# Side-chain swaps in a nanobody against an SDR family oxidoreductase

The target was an SDR family NAD(P)-dependent oxidoreductase from Pseudomonadota.

Target sequence: MTTLNVIITGGFGALGSVVSQTFVEQGHKVCRVDVADTAPSDNPNGIDIGGLDLTRIEDCQRAIEECTQAFGGIDALINIAGGFSWETLEDGDLETWHKMHNINLATALTMTKAALPILKQSQSGRIINMGAVGALSADIGLGAYAASKAGIHRMTEALAKELADTTINVNAIMPTIIDTPNNRAAMPDADTRDWVSPHSIADLILFLASPQSHCVTGALIPVSRGGIAR

Starting nanobody, numbered sequentially along the chain: DVQLQESGGGLVQAGGSLRLSCAASGSSDRFLIMGWWRQAPGKEREFVARIYDDGSTLLADSVKGRFTISIDSAENTLALQMNRLKPEDTAVYYCFAIFDGTYWGQGTQVTVSS

Predicted starting complex, target first:
Amino acid sequence: MTTLNVIITGGFGALGSVVSQTFVEQGHKVCRVDVADTAPSDNPNGIDIGGLDLTRIEDCQRAIEECTQAFGGIDALINIAGGFSWETLEDGDLETWHKMHNINLATALTMTKAALPILKQSQSGRIINMGAVGALSADIGLGAYAASKAGIHRMTEALAKELADTTINVNAIMPTIIDTPNNRAAMPDADTRDWVSPHSIADLILFLASPQSHCVTGALIPVSRGGIAR
Amino acid sequence: DVQLQESGGGLVQAGGSLRLSCAASGSSDRFLIMGWWRQAPGKEREFVARIYDDGSTLLADSVKGRFTISIDSAENTLALQMNRLKPEDTAVYYCFAIFDGTYWGQGTQVTVSS
Repeated sequence: MTTLNVIITGGFGALGSVVSQTFVEQGHKVCRVDVADTAPSDNPNGIDIGGLDLTRIEDCQRAIEECTQAFGGIDALINIAGGFSWETLEDGDLETWHKMHNINLATALTMTKAALPILKQSQSGRIINMGAVGALSADIGLGAYAASKAGIHRMTEALAKELADTTINVNAIMPTIIDTPNNRAAMPDADTRDWVSPHSIADLILFLASPQSHCVTGALIPVSRGGIAR
Repeated sequence: DVQLQESGGGLVQAGGSLRLSCAASGSSDRFLIMGWWRQAPGKEREFVARIYDDGSTLLADSVKGRFTISIDSAENTLALQMNRLKPEDTAVYYCFAIFDGTYWGQGTQVTVSS
């Protein structure tokens, strides 16, 4: 039984918390990092680092150093940090485009760059990014969001090829709408039957972080089945 | 903001039973995960049990067959039924819940005397 040492960005939010719980209940060690100030959240067998600006390389390097010191190594980076926007170009603000780029793409790029040296020391390093099905073909109001998530898709593909001579795999999952409290609050009239369960996403991330997924790299994996229990 | 309040801890003899409860307040949304962790003196906190919003459960190997986790959806109250208690079960038991993030209760002491 191989214990994984894992870093999760956006780790204090709904999806990050579900993913973290999924890993710790399997006996893995989790470091959760987030821009949010330190919550009074205990992270059994792991650590929490809040108040970070993940667009800054110095903050990402500090998080890597703290997690490495606590665990002795890092096997997986899970880039969950991100956000959503909806506004038309005409009625919207260009700052929204910068914001989406920063929170969805720059965070993942910067943290990944900081983590590469330690991930190369793992027997089975893993980088797992959050894309979006909505970034494959953008709809009205999704320009800023979809552009940033399309950047994640291109980053995933390019980096997987750059790392082909290593043991590191780089993959992205592309969910449709994820069934979280924030999404329900933002879309109170929506039919949620087709929304993707955070538990299903966490199960896929767990597989992609494992040595058993060694043959999967450079993939953009659609995740679109709703909360049908089986 | 979500608040978790545990109750039901106490002293019990080995072989006995206790039922812990955890009431969640301060959120209008459904939980994603609720569960229990515990911390024995001088040890790291360890996972005990959790339940998903779809009702599926997981229990740690050390408590399988003795503990049952459930939720009363009418009262938003998590319960942990602990049967055939052993001295090794002595710990502070913490309720946790995931809504828009992770929340912890203050803990309730369970002491199992031999």

Nothing was measured: every structure and outcome described here was predicted by a computer model.

## Trial 1: Tyr52 to Met

Predicted binding after Tyr52 to Met was about unchanged, so the starting design remained the running best. Both side chains rested against target His199, suggesting that this CDR2 position did not need an aromatic ring.

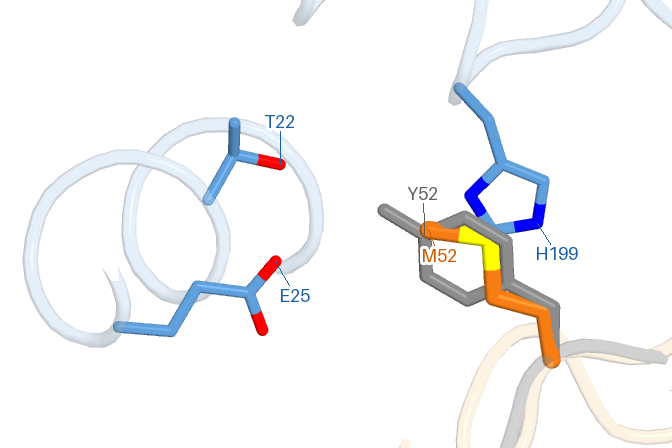
Tyr52 to Met, with the old side chain gray, the new one orange, and target Thr22, Glu25 and His199 blue. Each close-up shows one of several predicted models, with close polar atoms joined by dashes; a bond that most other predictions lack is treated as absent in the text.

## Trial 2: Asp29 to Phe

The computed verdict on Asp29 to Phe was improved binding, making this the running best. In CDR1, aspartate had touched target Pro181. Phenylalanine found no steady partner, but binder Phe99 now met that proline. The benefit may have come from loop rearrangement or removal of the charge.

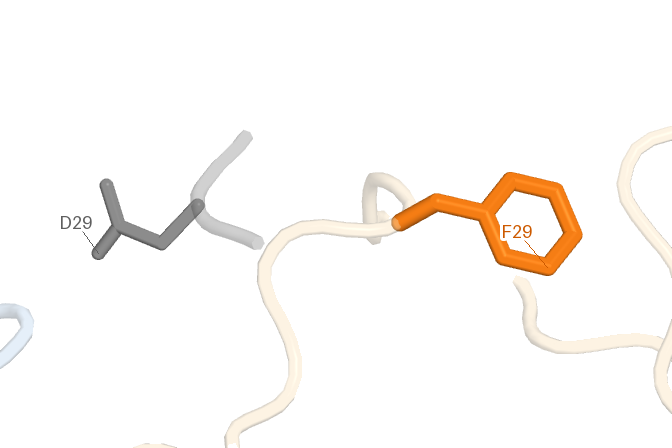
Asp29 to Phe, with the old binder overlaid on the new pose.

## Trial 3: Ile98 to His

Ile98 to His was predicted to be highly unfavorable for binding and was discarded. This CDR3 isoleucine had nestled against Ser17, Val18 and Gln21 on a target helix, whereas the variant could not be placed reliably. A flat, polar ring probably fitted poorly where a branched hydrocarbon had sat.

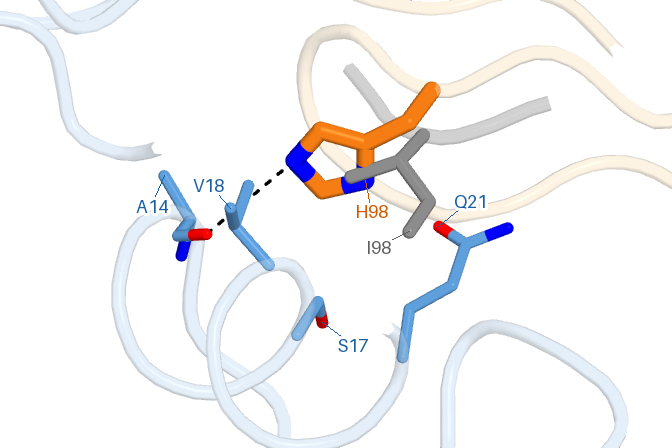
Ile98 to His, with target Ala14, Ser17, Val18 and Gln21.

## Trial 4: Ile33 to Val, Arg50 to Lys, Asp54 to Ser, Gly101 to Pro

Modelled binding after these four swaps was greatly reduced, and none was kept. Binder Ile33 had contacted target Val18, Gln21 and His199, Arg50 had paired with target Glu25, Asp54 had met target Ile228, and Gly101 had skimmed the target around Phe12. No dependable complex emerged, and no single swap could be blamed.

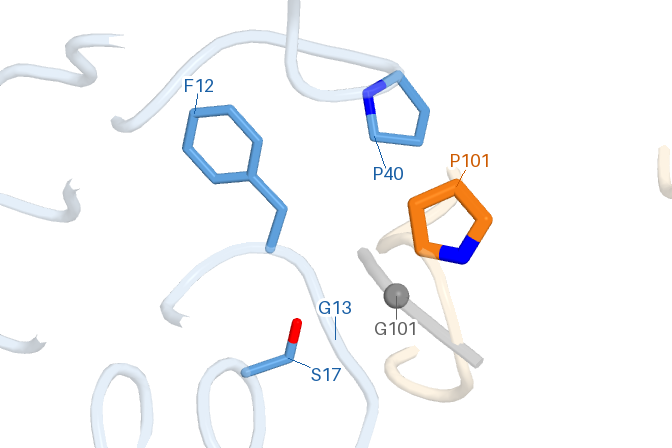
Gly101 to Pro, overlaid on the earlier pose, with target Phe12, Gly13, Ser17 and Pro40.

## Trial 5: Tyr103 to Asp

The verdict on Tyr103 to Asp was much worse predicted binding, so tyrosine stayed. Either residue at this CDR3 position only grazed target Ser41, and binder Arg30 even gained a salt bridge to target Asp179. The contacts did not explain the loss.

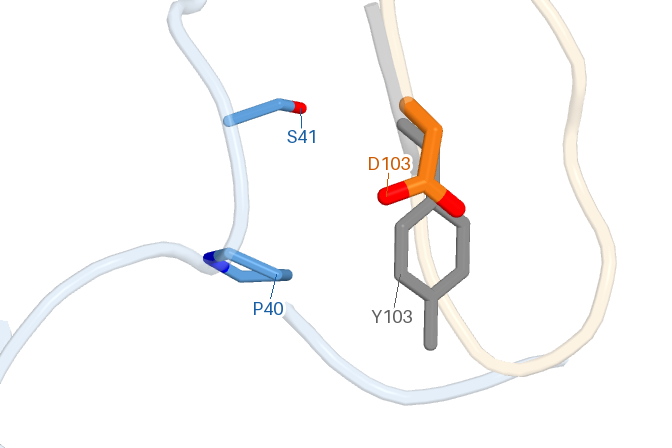
Tyr103 to Asp, with target Pro40 and Ser41.

## Trial 6: Asp54 to Gly, Ile98 to Leu, Phe99 to Asp, Asp100 to Lys

This combination was computed to be very unfavorable for binding and was dropped. Besides Asp54's contact with target Ile228, it put three CDR3 contacts at stake: Ile98 on the target helix, Phe99 on target Pro181, and Asp100's backbone hydrogen bond to target Ala14. The variant's placement was uncertain, perhaps because the loop changed in both shape and charge.

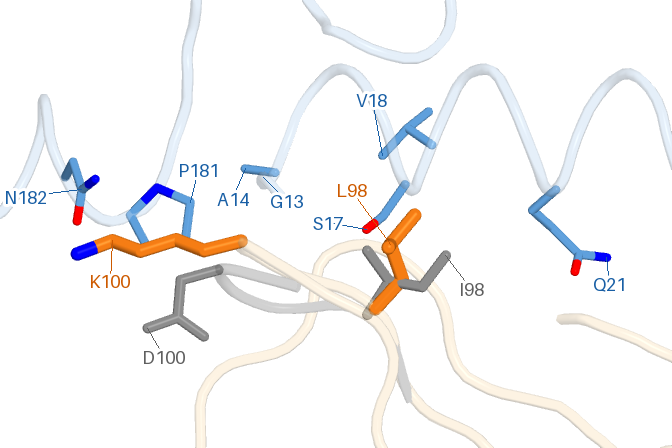
Ile98 to Leu and Asp100 to Lys, overlaid on the earlier pose, with target residues including Ala14, Val18 and Pro181.

## Trial 7: Ser56 to Ile

Predicted binding after Ser56 to Ile improved, giving a new running best. Serine in CDR2 had lacked a steady contact, while isoleucine brushed target His199. That histidine gained a hydrogen bond from binder Asp54 but lost those with binder Leu32 and Asp53, along with its packing against binder Ile33. Binder Arg30 also formed a salt bridge to target Asp179, so the benefit may have been indirect.

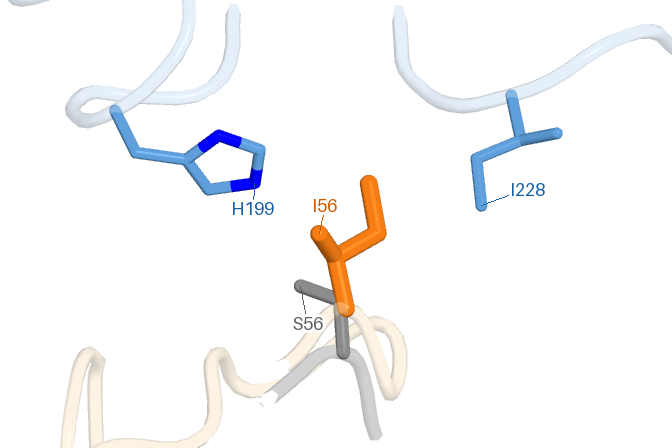
Ser56 to Ile, with target His199 and Ile228.

## Trial 8: Arg30 to Thr

The modelled verdict on Arg30 to Thr was far weaker binding, and arginine was retained. It had reached from CDR1 to pair with target Asp179 and lie against target Arg184, despite the two arginines' like charge. Threonine made no lasting contact, probably for lack of reach.

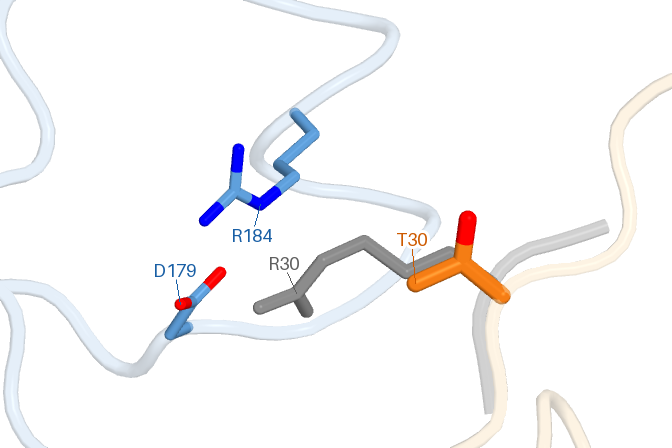
Arg30 to Thr, with target Asp179 and Arg184.

## Trial 9: Arg50 to Thr, Asp53 to Thr, Leu58 to Tyr, Phe99 to Tyr

Together these swaps were strongly unfavorable for predicted binding and were set aside. Binder Arg50 and Leu58 had both engaged target Glu25, Asp53 had grazed target His199, and Phe99 had touched target Pro181. The variant had no trustworthy pose. Losing the Arg50 salt bridge was a plausible cause, but was never tested alone.

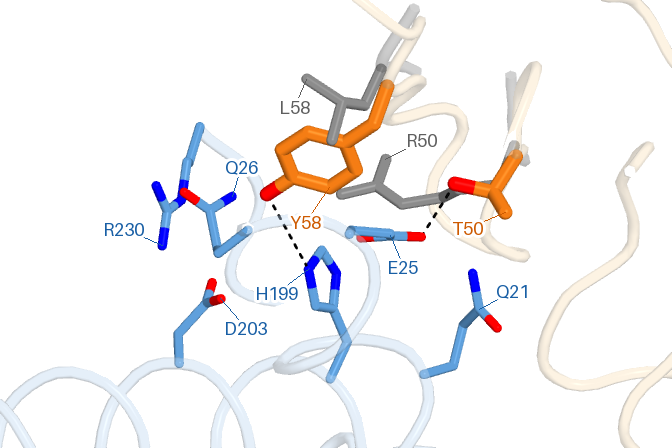
Leu58 to Tyr and Arg50 to Thr, with target residues including Gln21, Glu25 and Gln26.

## Trial 10: Tyr52 to Arg

Computed binding after Tyr52 to Arg was essentially unchanged, and the running best stood. Arginine kept the contact with target His199, which also regained its links to binder Leu32, Ile33 and Asp53. The binder's Arg30 salt bridge and Asp54 hydrogen bond disappeared, so gains and losses may have cancelled.

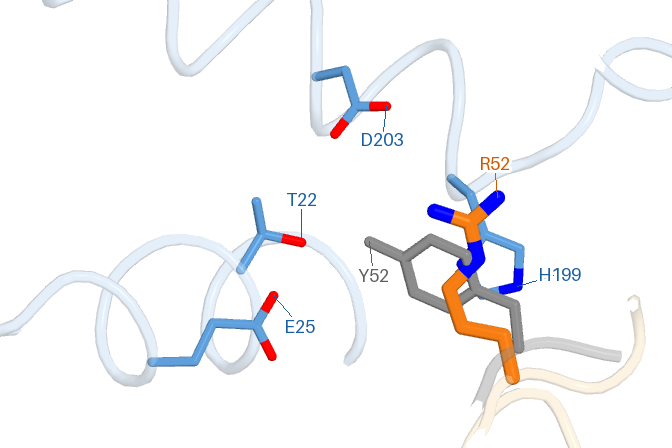
Tyr52 to Arg, with target Thr22, Glu25, His199 and Asp203.

## Trial 11: Arg30 to Thr, Ile98 to Val, Phe99 to Gly, Gly101 to Gln

The verdict on this set was much poorer predicted binding, and it was rejected. It shortened the side chains that had met target Asp179, Val18 and Pro181, added bulk near target Phe12, and left the docking unresolved. Arg30 to Thr had been damaging alone and might have sufficed here.

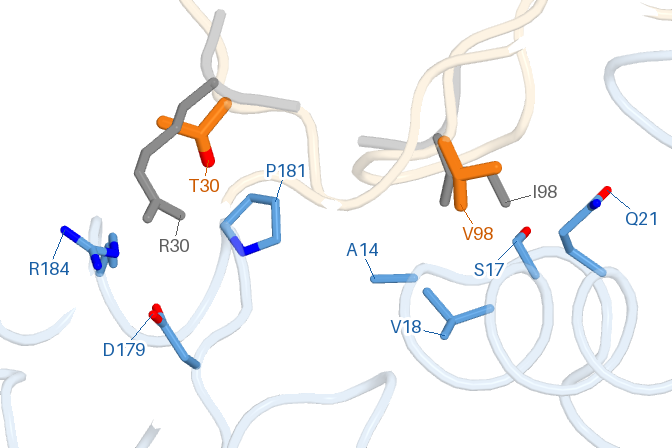
Ile98 to Val and Arg30 to Thr, overlaid on the earlier pose, with target residues including Val18, Asp179 and Arg184.

## Trial 12: Asp100 to Glu

Asp100 to Glu was modelled as highly unfavorable for binding and was not kept. The backbone hydrogen bond to target Ala14 gave way to packing against target Pro181 and Asn182. With the charge preserved, one extra methylene had apparently unseated this part of CDR3.

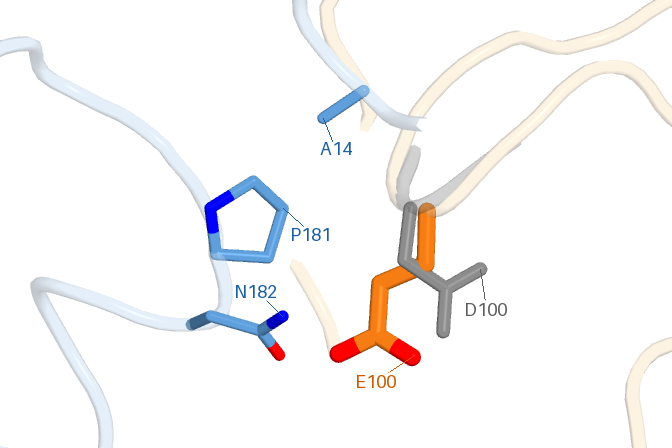
Asp100 to Glu, with target Ala14, Pro181 and Asn182.

## Trial 13: Leu32 to Ala

Expected binding after Leu32 to Ala fell sharply, so leucine stayed. This CDR1 residue had spanned target Val18 and Pro198, and without it no convincing complex was found. Alanine was probably too small to cover that hydrophobic patch.

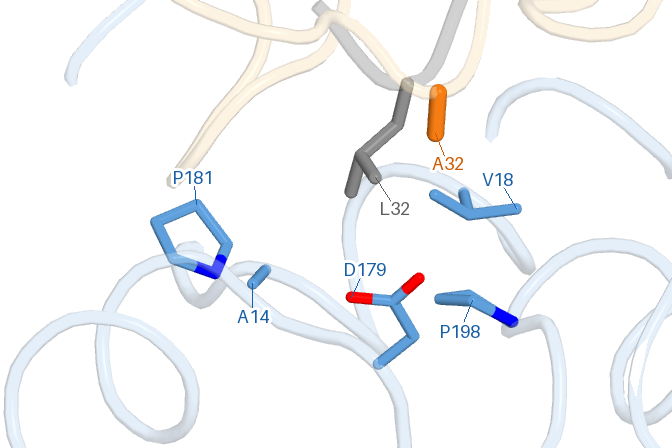
Leu32 to Ala, with target residues including Val18, Pro181 and Pro198.

## Trial 14: Arg30 to Tyr, Arg50 to Lys, Tyr52 to Thr, Phe99 to Ala

The computed verdict on this group was far worse binding, leaving the running best in place. Binder Lys50 still paired with target Glu25, and Thr52 still met target His199. Tyr30 contacted target Pro181 and hydrogen-bonded to target Arg184 but offered no salt bridge, while Ala99 scarcely reached the target. Those last two swaps were suspects, though neither was isolated.

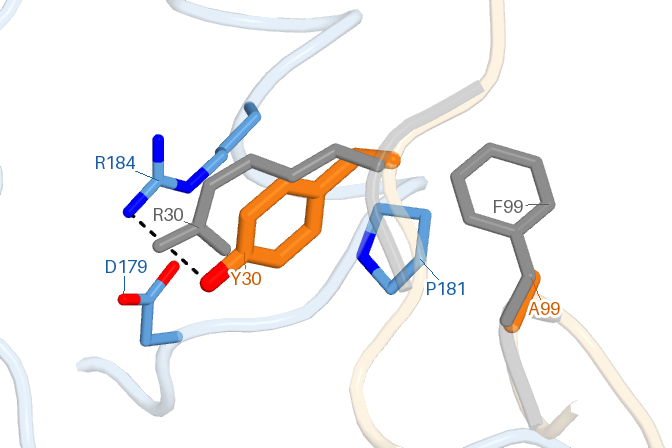
Arg30 to Tyr and Phe99 to Ala, with target Asp179, Pro181 and Arg184.

## Trial 15: Ser28 to Asp

Ser28 to Asp was neutral for predicted binding, and the running best did not change. Neither residue held a steady target contact, which probably explained the tolerance at this CDR1 position.

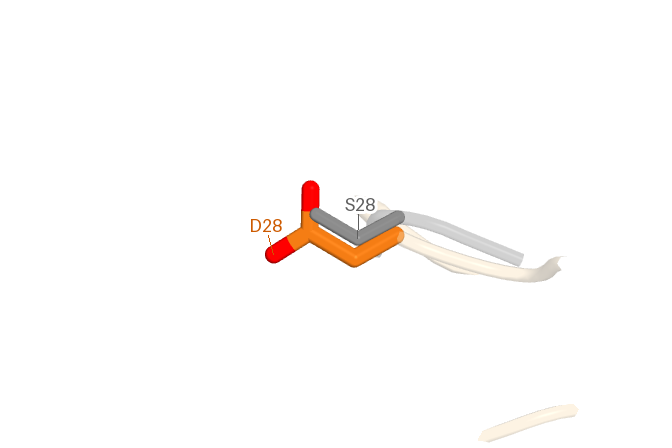
Ser28 to Asp, with no target residue near enough to draw.

## Trial 16: Ser28 to Asp, Phe29 to Ser, Tyr52 to Arg, Gly101 to Thr

Predicted binding after these swaps improved, and all four entered the running best. Where glycine had only skimmed the surface, binder Thr101 hydrogen-bonded to the backbone of target Phe12 and leaned on target Pro40. Binder Ser29 took over target Pro181 from binder Phe99, Arg52 kept target His199 and added a salt bridge to target Asp203, and Asp28 still had no partner.

The swaps at 28 and 52 had each been neutral alone, pointing to position 29, position 101 or a joint effect.

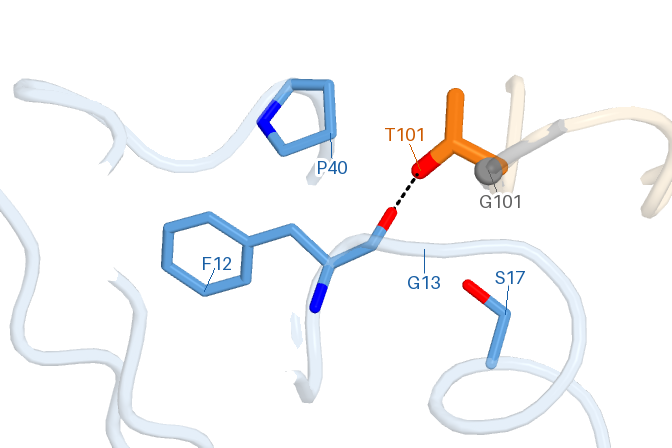
Gly101 to Thr, with target Phe12, Gly13, Ser17 and Pro40.

## Trial 17: Phe99 to Tyr

The verdict on Phe99 to Tyr was steady predicted binding, and phenylalanine remained. Both rings made only glancing contact with target Ala14 and Pro181, so the added hydroxyl apparently had little to contribute.

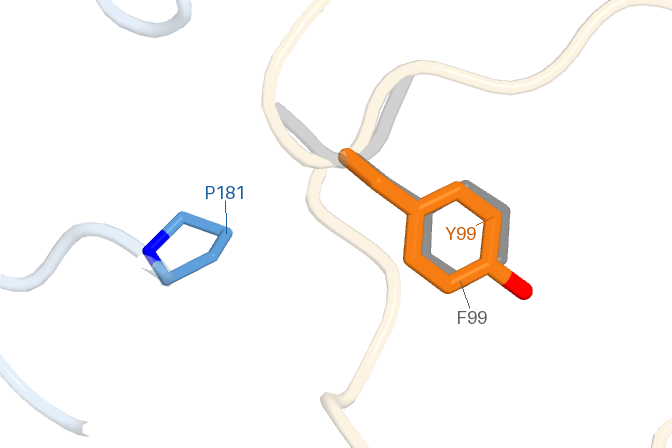
Phe99 to Tyr, with target Pro181.

## The resulting design

The overall best came from trial 16 and was predicted to bind far better than the start. It carried Ser28 to Asp, Asp29 to Ser, Tyr52 to Arg, Ser56 to Ile and Gly101 to Thr.

Final sequence: DVQLQESGGGLVQAGGSLRLSCAASGSDSRFLIMGWWRQAPGKEREFVARIRDDGITLLADSVKGRFTISIDSAENTLALQMNRLKPEDTAVYYCFAIFDTTYWGQGTQVTVSS

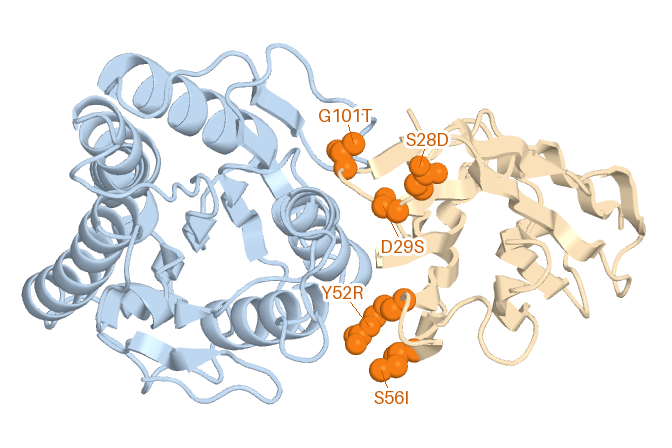
The final complex, with the target pale blue, the binder pale orange and side chains that differ from the start as orange spheres.

## What this target wants from a binder

The predictions favored branched hydrophobic side chains at binder positions 32 and 98, both against target Val18. In CDR2, they favored a design with Arg50 facing target Glu25, Arg52 facing target Asp203 and isoleucine at 56, though position 52 was tolerant. In CDR3, short polar residues supplied hydrogen bonds: Asp100 through its backbone to target Ala14, Thr101 to target Phe12, and Thr102 to target Ser17. The binder's framework residues Trp37, Arg45 and Trp104 covered the target loop around Pro44, but were never varied.

The single swaps to avoid were Arg30 to Thr, Leu32 to Ala, Ile98 to His, Asp100 to Glu and Tyr103 to Asp. Binder Arg30 and Tyr103 were not among the final design's main contacts, so the predictions favored caution even where a side chain appeared to do little.